Target, N-acetylglucosaminylphosphatidylinositol deacetylase: MNNFMVESIALLVVGVGYGVIHYYLNAKKNNVTNLFKEENICIVVAHPDDEVMFFLPTLKLLFNNKDKTEIFILSLSNGNYYGIGKIREKEFIKVWSYLGGHPDNYKIMDDPNLQDGWDSWNEQYISKVISKFCSKRNIKKVLTFDDYGVSGHPNHISVYKGAQILAKSKTIQLFSLCSTNLIQKYLGILSLPFIFHKRYHHIYVKTVCVCVCTCLSLYVP

Starting nanobody, numbered sequentially along the chain: QVQLVESGGGLVQPGGSLRLSCAASGFSVSIYPMGWFRQDPGKEREFVAALNGVVDIIAYADSVKGRFTISRDNAKNTLYLQMNNPKPEDTAVYYCARLRQFNYDPTENQVDYWGQGTQVTVSS

Predicted complex (target, then binder):
Amino acid sequence: MNNFMVESIALLVVGVGYGVIHYYLNAKKNNVTNLFKEENICIVVAHPDDEVMFFLPTLKLLFNNKDKTEIFILSLSNGNYYGIGKIREKEFIKVWSYLGGHPDNYKIMDDPNLQDGWDSWNEQYISKVISKFCSKRNIKKVLTFDDYGVSGHPNHISVYKGAQILAKSKTIQLFSLCSTNLIQKYLGILSLPFIFHKRYHHIYVKTVCVCVCTCLSLYVP
Amino acid sequence: QVQLVESGGGLVQPGGSLRLSCAASGFSVSIYPMGWFRQDPGKEREFVAALNGVVDIIAYADSVKGRFTISRDNAKNTLYLQMNNPKPEDTAVYYCARLRQFNYDPTENQVDYWGQGTQVTVSS
Repeated sequence: MNNFMVESIALLVVGVGYGVIHYYLNAKKNNVTNLFKEENICIVVAHPDDEVMFFLPTLKLLFNNKDKTEIFILSLSNGNYYGIGKIREKEFIKVWSYLGGHPDNYKIMDDPNLQDGWDSWNEQYISKVISKFCSKRNIKKVLTFDDYGVSGHPNHISVYKGAQILAKSKTIQLFSLCSTNLIQKYLGILSLPFIFHKRYHHIYVKTVCVCVCTCLSLYVP
Repeated sequence: QVQLVESGGGLVQPGGSLRLSCAASGFSVSIYPMGWFRQDPGKEREFVAALNGVVDIIAYADSVKGRFTISRDNAKNTLYLQMNNPKPEDTAVYYCARLRQFNYDPTENQVDYWGQGTQVTVSS
């Protein structure tokens, strides 16, 4: 097999792989607009600035929705680990307003049971906090971190586990960010169809400033 | 109780100017996103201009950009629309609105509260 034939086959494989990914991402992008259309959603985060660090592409997509959907955000702490919780609250309010968030639709907690740090939070307590916030506002869809907490942070993982309790009881429909698992790392591009056939629904969102895709998973009990 | 009361409408000649006012009560204009919409008879209300509450971000419809200016006076709790160089096409009922969420191109579905409206007529 000559060098031109090997190179041509390699280019074809790369081209097909790129086409499959592009088609798959476009199909999933369209599903995001339908999933949250006409329904309220709450993003649950652990600390101020989590919304920018992890959820910005998703938030921009949600805020471009021109129907009666309302977007809520609940920060379970004010991020006071270094004693600057009040400063982080003010910055959060500015970011929320910049994104187009309504002044009545955010809450930043300062709860002794949910203090910013490296300890896990009580999952049952988080479940009650989220349930109370959502029931008062007729919210049935919740978006938060994945089971790894995206970054592995114990507070993030605790938020996911607390939300999972509500999803298991069918009180809410839980959506989570996706992180790469071991199979995705070893299979690369080819793993996308396989991930799609699992019990998760992956939603990929492209950022305006960086061509980085994130995905959302629907938790299936 | 949220109330929005428009004033300052009337007859204006092309190339002139007119300033609409919207006195707000029951909330602070420095916090809540607000805007102006307008309506021709038999048509849906269309976006004119919007102002974010906490952050000073402003959006204009393309048809009025460069001619109209949205502003507010936090001390008077009042929203304004300065209409410079109006055209006959700008003839409409103008509504003050409080928005659920700030958007660069909001629709009437994103409005919490409407004012009563004020007629602006641009003579030809």

All structures and effects on binding described here are computed predictions, not measurements.

## Round 1: F102T + D105W

Both changes lie in the binder's CDR3, where Phe102 makes a backbone hydrogen bond with target Gly100 and Asp105 holds target Lys66 by a salt bridge and a backbone hydrogen bond. The pair is predicted to weaken binding, and the starting design remains the baseline. No reliable pose emerges. Losing either the aromatic ring or the negative charge could be responsible.

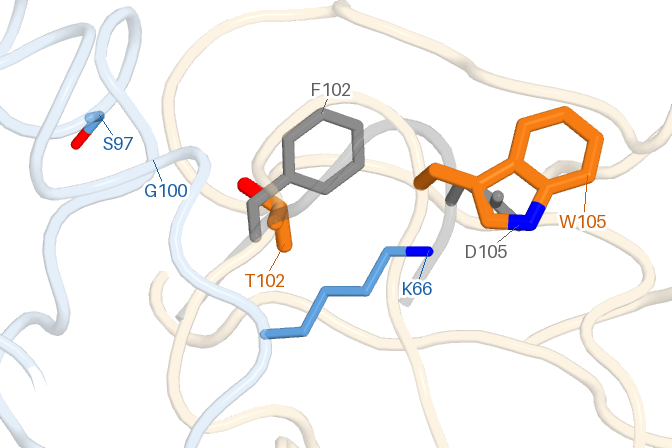
F102T + D105W near target Lys66, Ser97 and Gly100, with old side chains gray, new ones orange and target residues blue. These views use one predicted model apiece and draw its polar contacts as dashes; the text goes by what most predictions agree on, which may be fewer bonds.

## Round 2: I57K + Q101R

Binder Ile57 in CDR2 rests against target Tyr98, and Gln101 in CDR3 against target Phe63. Predicted affinity increases greatly, making this the new baseline.

Lys57 keeps the Tyr98 contact and adds a hydrogen bond to its backbone. Arg101 lies against target Phe63 and Ile71, forms a salt bridge with Asp67, and hydrogen-bonds to the backbones of Phe63, Asn65, Asp67 and Thr69. Long, positive side chains probably suit these backbone carbonyls, though the credit cannot be divided between the changes.

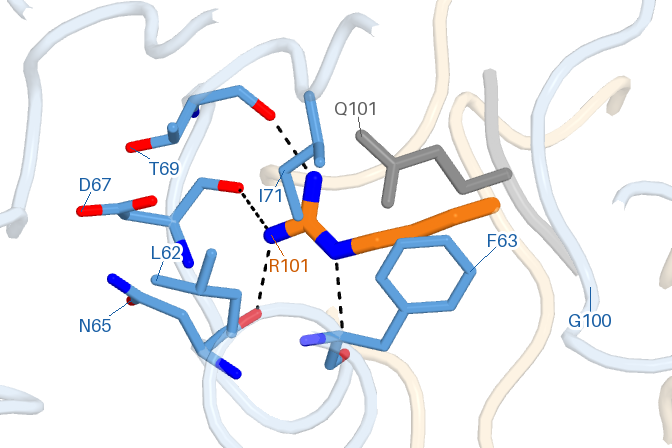
Q101R among target Leu62, Phe63, Asn65, Asp67, Thr69, Ile71 and Gly100.

## Round 3: F102L

In the baseline, binder Phe102 both packs against target Gly100 and bonds to its backbone. Leucine is expected to hurt and is not kept. The hydrogen bond survives, but the packing is lost. Glycine leaves the target backbone exposed, and a flat ring may cover it better than a branched chain.

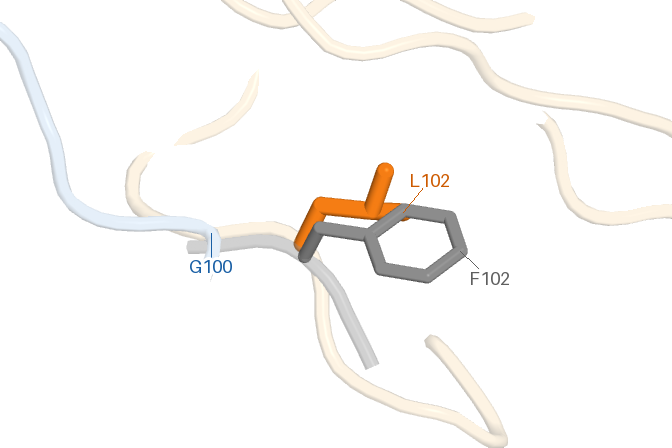
F102L beside target Gly100.

## Round 4: D112K

This reverses the charge of CDR3 Asp112, which hydrogen-bonds to target His102. The change is computed to be strongly unfavorable, so aspartate stays. Lys112 loses that bond and only grazes target Glu70. The histidine seems to need an acceptor here, which lysine cannot supply.

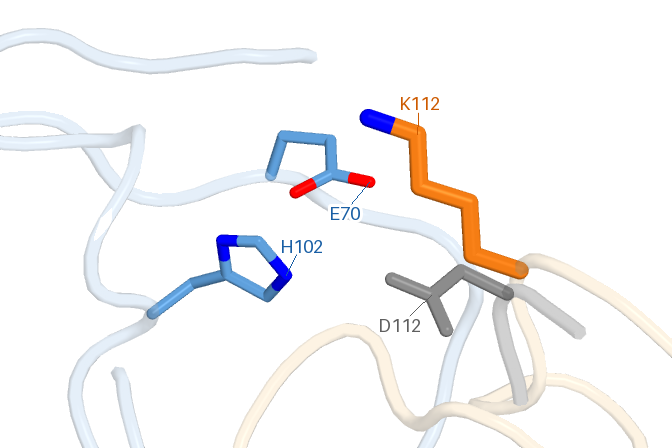
D112K with target Glu70 and His102.

## Round 5: N103M

CDR3 Asn103 hydrogen-bonds to target Lys66 and the backbone of target Phe63. With methionine, predicted affinity is essentially unchanged, and the baseline stands. Met103 packs against target Asn64 and Lys66. Binder Asp105 regains a salt bridge lost in round 2, while binder Arg101 loses its bonds to Asp67, so gains and losses may cancel.

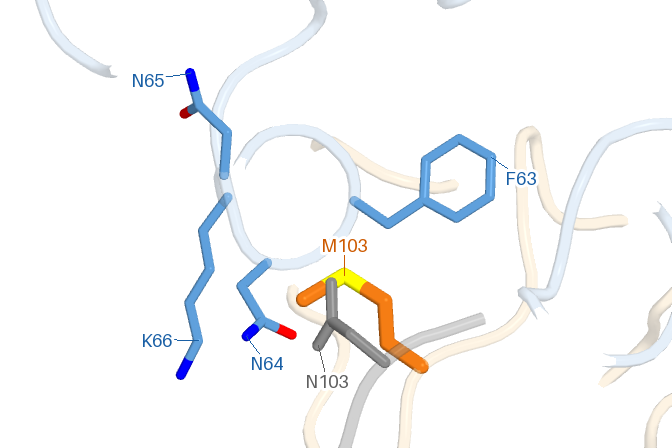
N103M with target Phe63, Asn64, Asn65 and Lys66.

## Round 6: N52T

Asn52 in the binder's CDR2 hydrogen-bonds to the backbone of target Ser97, in a helix. Threonine is predicted to strengthen binding and joins the baseline.

Thr52 itself only brushes target Ser97 and Gly100. However, binder Val54 gains a backbone hydrogen bond to Ser97, Val55 reaches target Lys94, and Pro33 recovers its contact with target Pro103. The shorter side chain may let the surrounding loops settle closer.

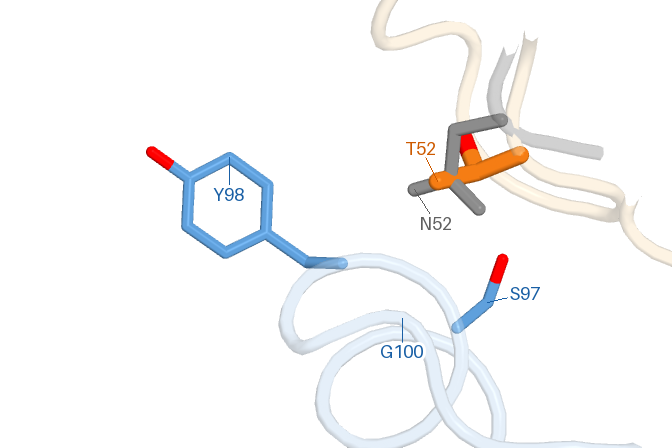
N52T near target Ser97, Tyr98 and Gly100.

## Round 7: L99D

Binder Leu99, at the start of CDR3, makes only marginal contact with target His102. Predicted affinity decreases sharply with aspartate, which is dropped. The complex has no dependable pose. So small a contact does not explain the loss; the leucine may instead support the shape of CDR3.

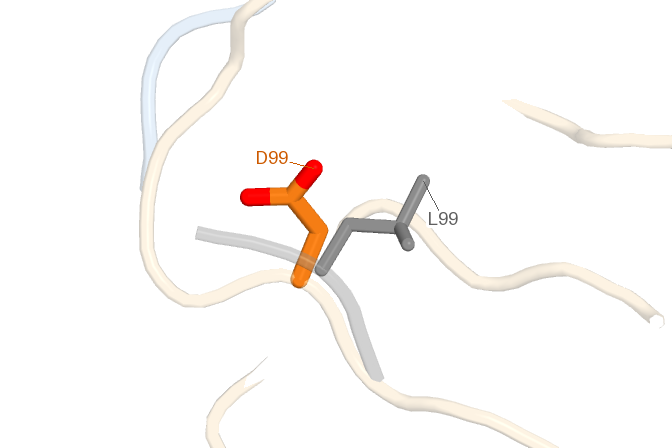
L99D laid onto the baseline pose, with no target residue close enough to draw.

## Round 8: I31P + R101G

CDR1 Ile31 packs against target Pro103, while CDR3 Arg101 makes the network of bonds from target Phe63 to Thr69. Together the changes are expected to hurt badly, and neither is retained. The model cannot place the binder with confidence. Glycine removes the whole arginine side chain, a plausible cause, but proline may also distort CDR1.

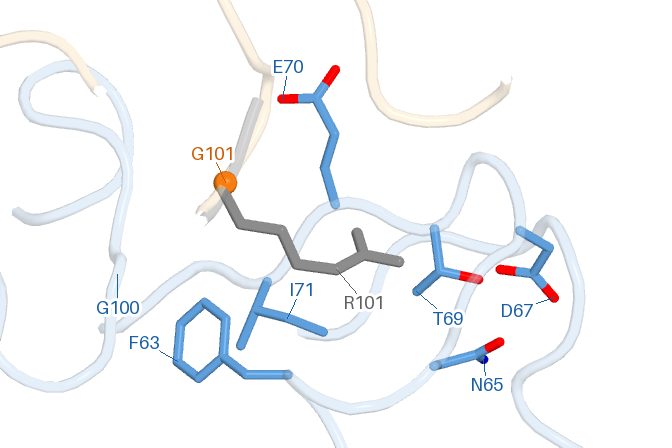
R101G with target Phe63, Asn65, Asp67, Thr69, Glu70, Ile71 and Gly100.

## Round 9: P106L

Pro106 in the binder's CDR3 just skims target Lys66. Leucine is computed to be favorable and is carried forward.

Leu106 has no consistent target contact. Nearby, binder Asn103 gains a hydrogen bond to target Asn64 and Asp105 restores its salt bridge with Lys66, although binder Asp112 now sits near the like-charged target Glu70. The benefit is probably indirect, with the loop freer to adjust once proline's ring is gone.

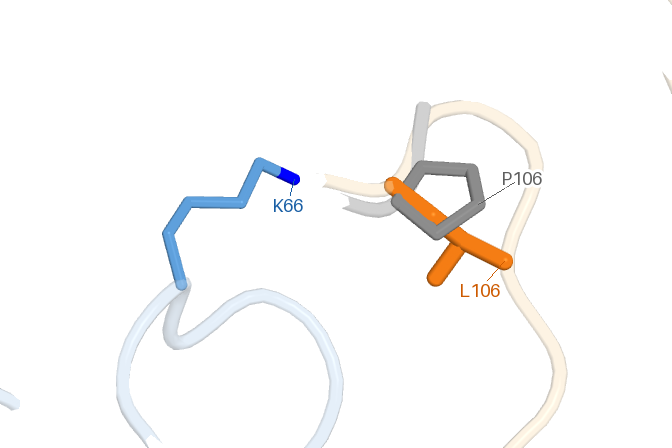
P106L near target Lys66.

## Round 10: P33L

This proline, in CDR1, packs against target Pro103. Replacing it is predicted to weaken binding severely, so the baseline is unchanged. No convincing pose is found. Leucine may be too bulky for the contact, or CDR1 may depend on proline's rigidity.

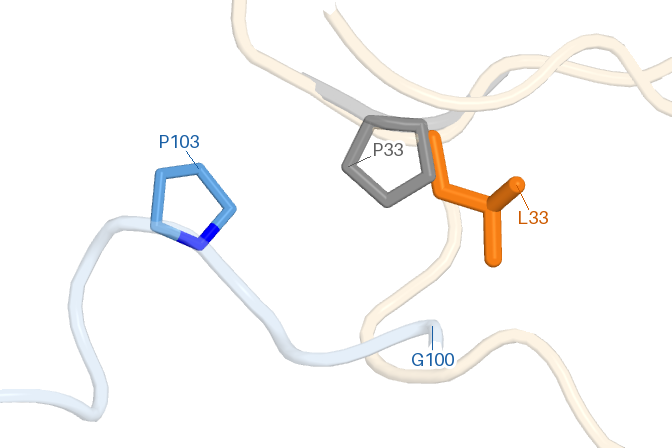
P33L laid onto the baseline pose, with target Gly100 and Pro103.

## Round 11: K57R

Binder Lys57 lies against target Tyr98 and hydrogen-bonds to its backbone. Arginine is expected to make no real difference, and lysine stays. Arg57 reproduces both contacts, suggesting that either long, positive donor will serve.

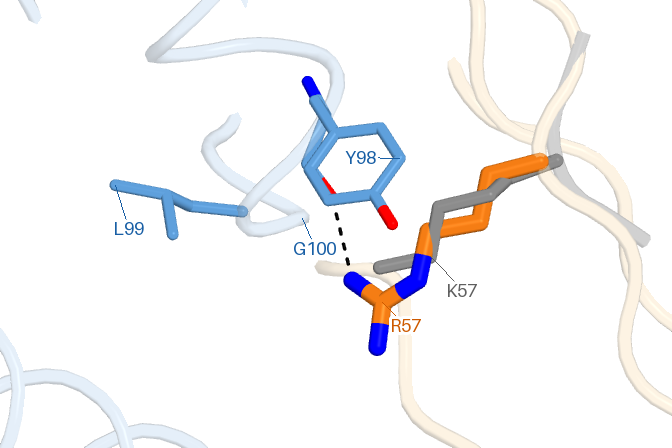
K57R with target Tyr98, Leu99 and Gly100.

## Round 12: K57R + F102L

The two changes are combined, replacing binder Lys57 on target Tyr98 and binder Phe102 on target Gly100. Predicted affinity decreases, and the pair is set aside. Arg57 adds a hydrogen bond to the backbone of target Leu99, but Leu102 again fails to pack against Gly100. Since K57R alone is neutral, leucine is the likelier cause.

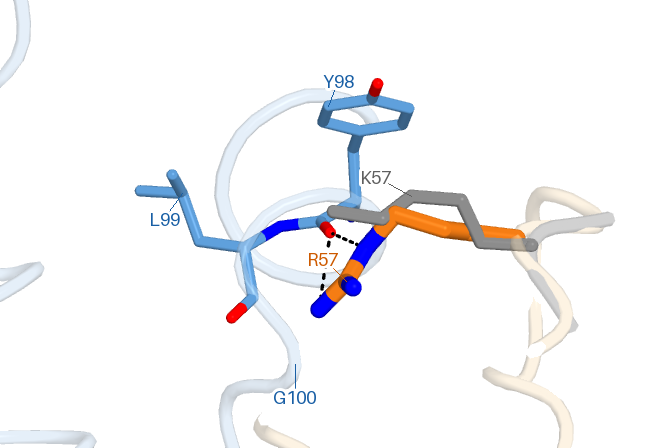
K57R, from the double variant, with target Tyr98, Leu99 and Gly100.

## Round 13: F102L

The binder's ring over target Gly100 is again replaced on its own, now with Thr52 and Leu106 present. The result is computed to be highly unfavorable, and Phe102 remains. This time there is no trustworthy pose. The direction matches rounds 3 and 12, though the contacts do not explain the larger penalty.

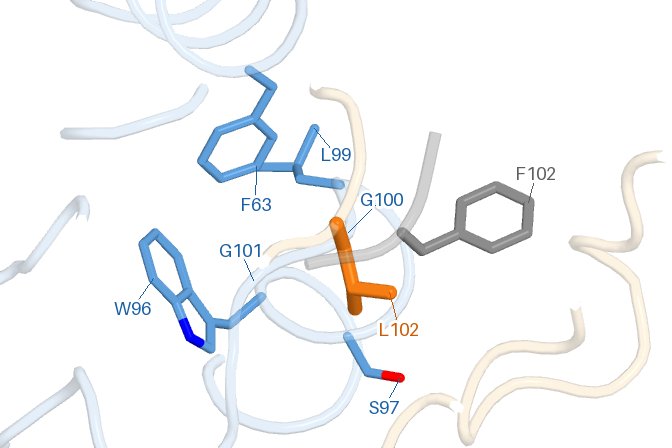
F102L laid onto the baseline pose, with target Phe63, Trp96, Ser97, Leu99, Gly100 and Gly101.

## Round 14: V54A

CDR2 Val54 nestles against Ile93, Lys94 and Ser97 on one face of a target helix. Alanine is predicted to weaken binding greatly and is not adopted. The binder's placement becomes uncertain, perhaps because a single methyl group cannot span those three residues.

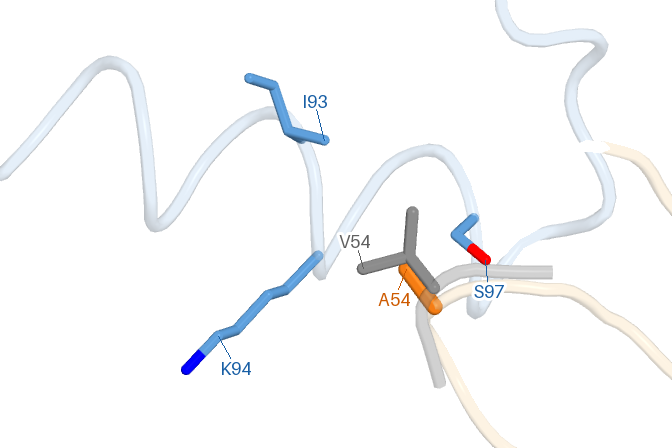
V54A laid onto the baseline pose, with target Ile93, Lys94 and Ser97.

## What the predictions favor

The best design is the round 9 baseline, carrying N52T + I57K + Q101R + P106L. Its interface is modelled with confidence, and its predicted affinity is far above that of the start.

Final sequence: QVQLVESGGGLVQPGGSLRLSCAASGFSVSIYPMGWFRQDPGKEREFVAALTGVVDKIAYADSVKGRFTISRDNAKNTLYLQMNNPKPEDTAVYYCARLRRFNYDLTENQVDYWGQGTQVTVSS

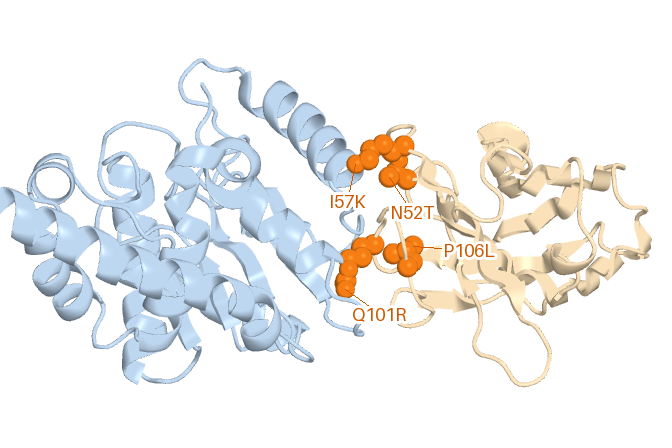
The final complex, with the target pale blue, the binder pale orange and the changed side chains as orange spheres.

Along the target stretch from Phe63 to Ile71, the predictions favor polar partners. Binder Arg101 bonds to several backbone groups, Arg100 pairs with target Glu70, and Asp105, Thr107, Asn109 and Gln110 gather around target Lys66.

On the target helix from Ile93 to Tyr98, they favor valine's bulk at binder position 54, threonine over asparagine at 52, and lysine or arginine at 57. Arg101 and Lys57 entered together, so their separate value is unresolved.

At the next target loop, they favor an aromatic ring at binder position 102 over Gly100, and an acceptor such as Asp112 for His102. Binder Ile31, Tyr32 and Pro33 cover target Pro103.

The changes to avoid are leucine at binder positions 33 or 102, alanine at 54, aspartate at 99 and lysine at 112, along with the pairs F102T + D105W and I31P + R101G. Positions with little target contact still deserve attention: the predictions prefer leucine at both 99 and 106, probably for its effect on the shape of CDR3.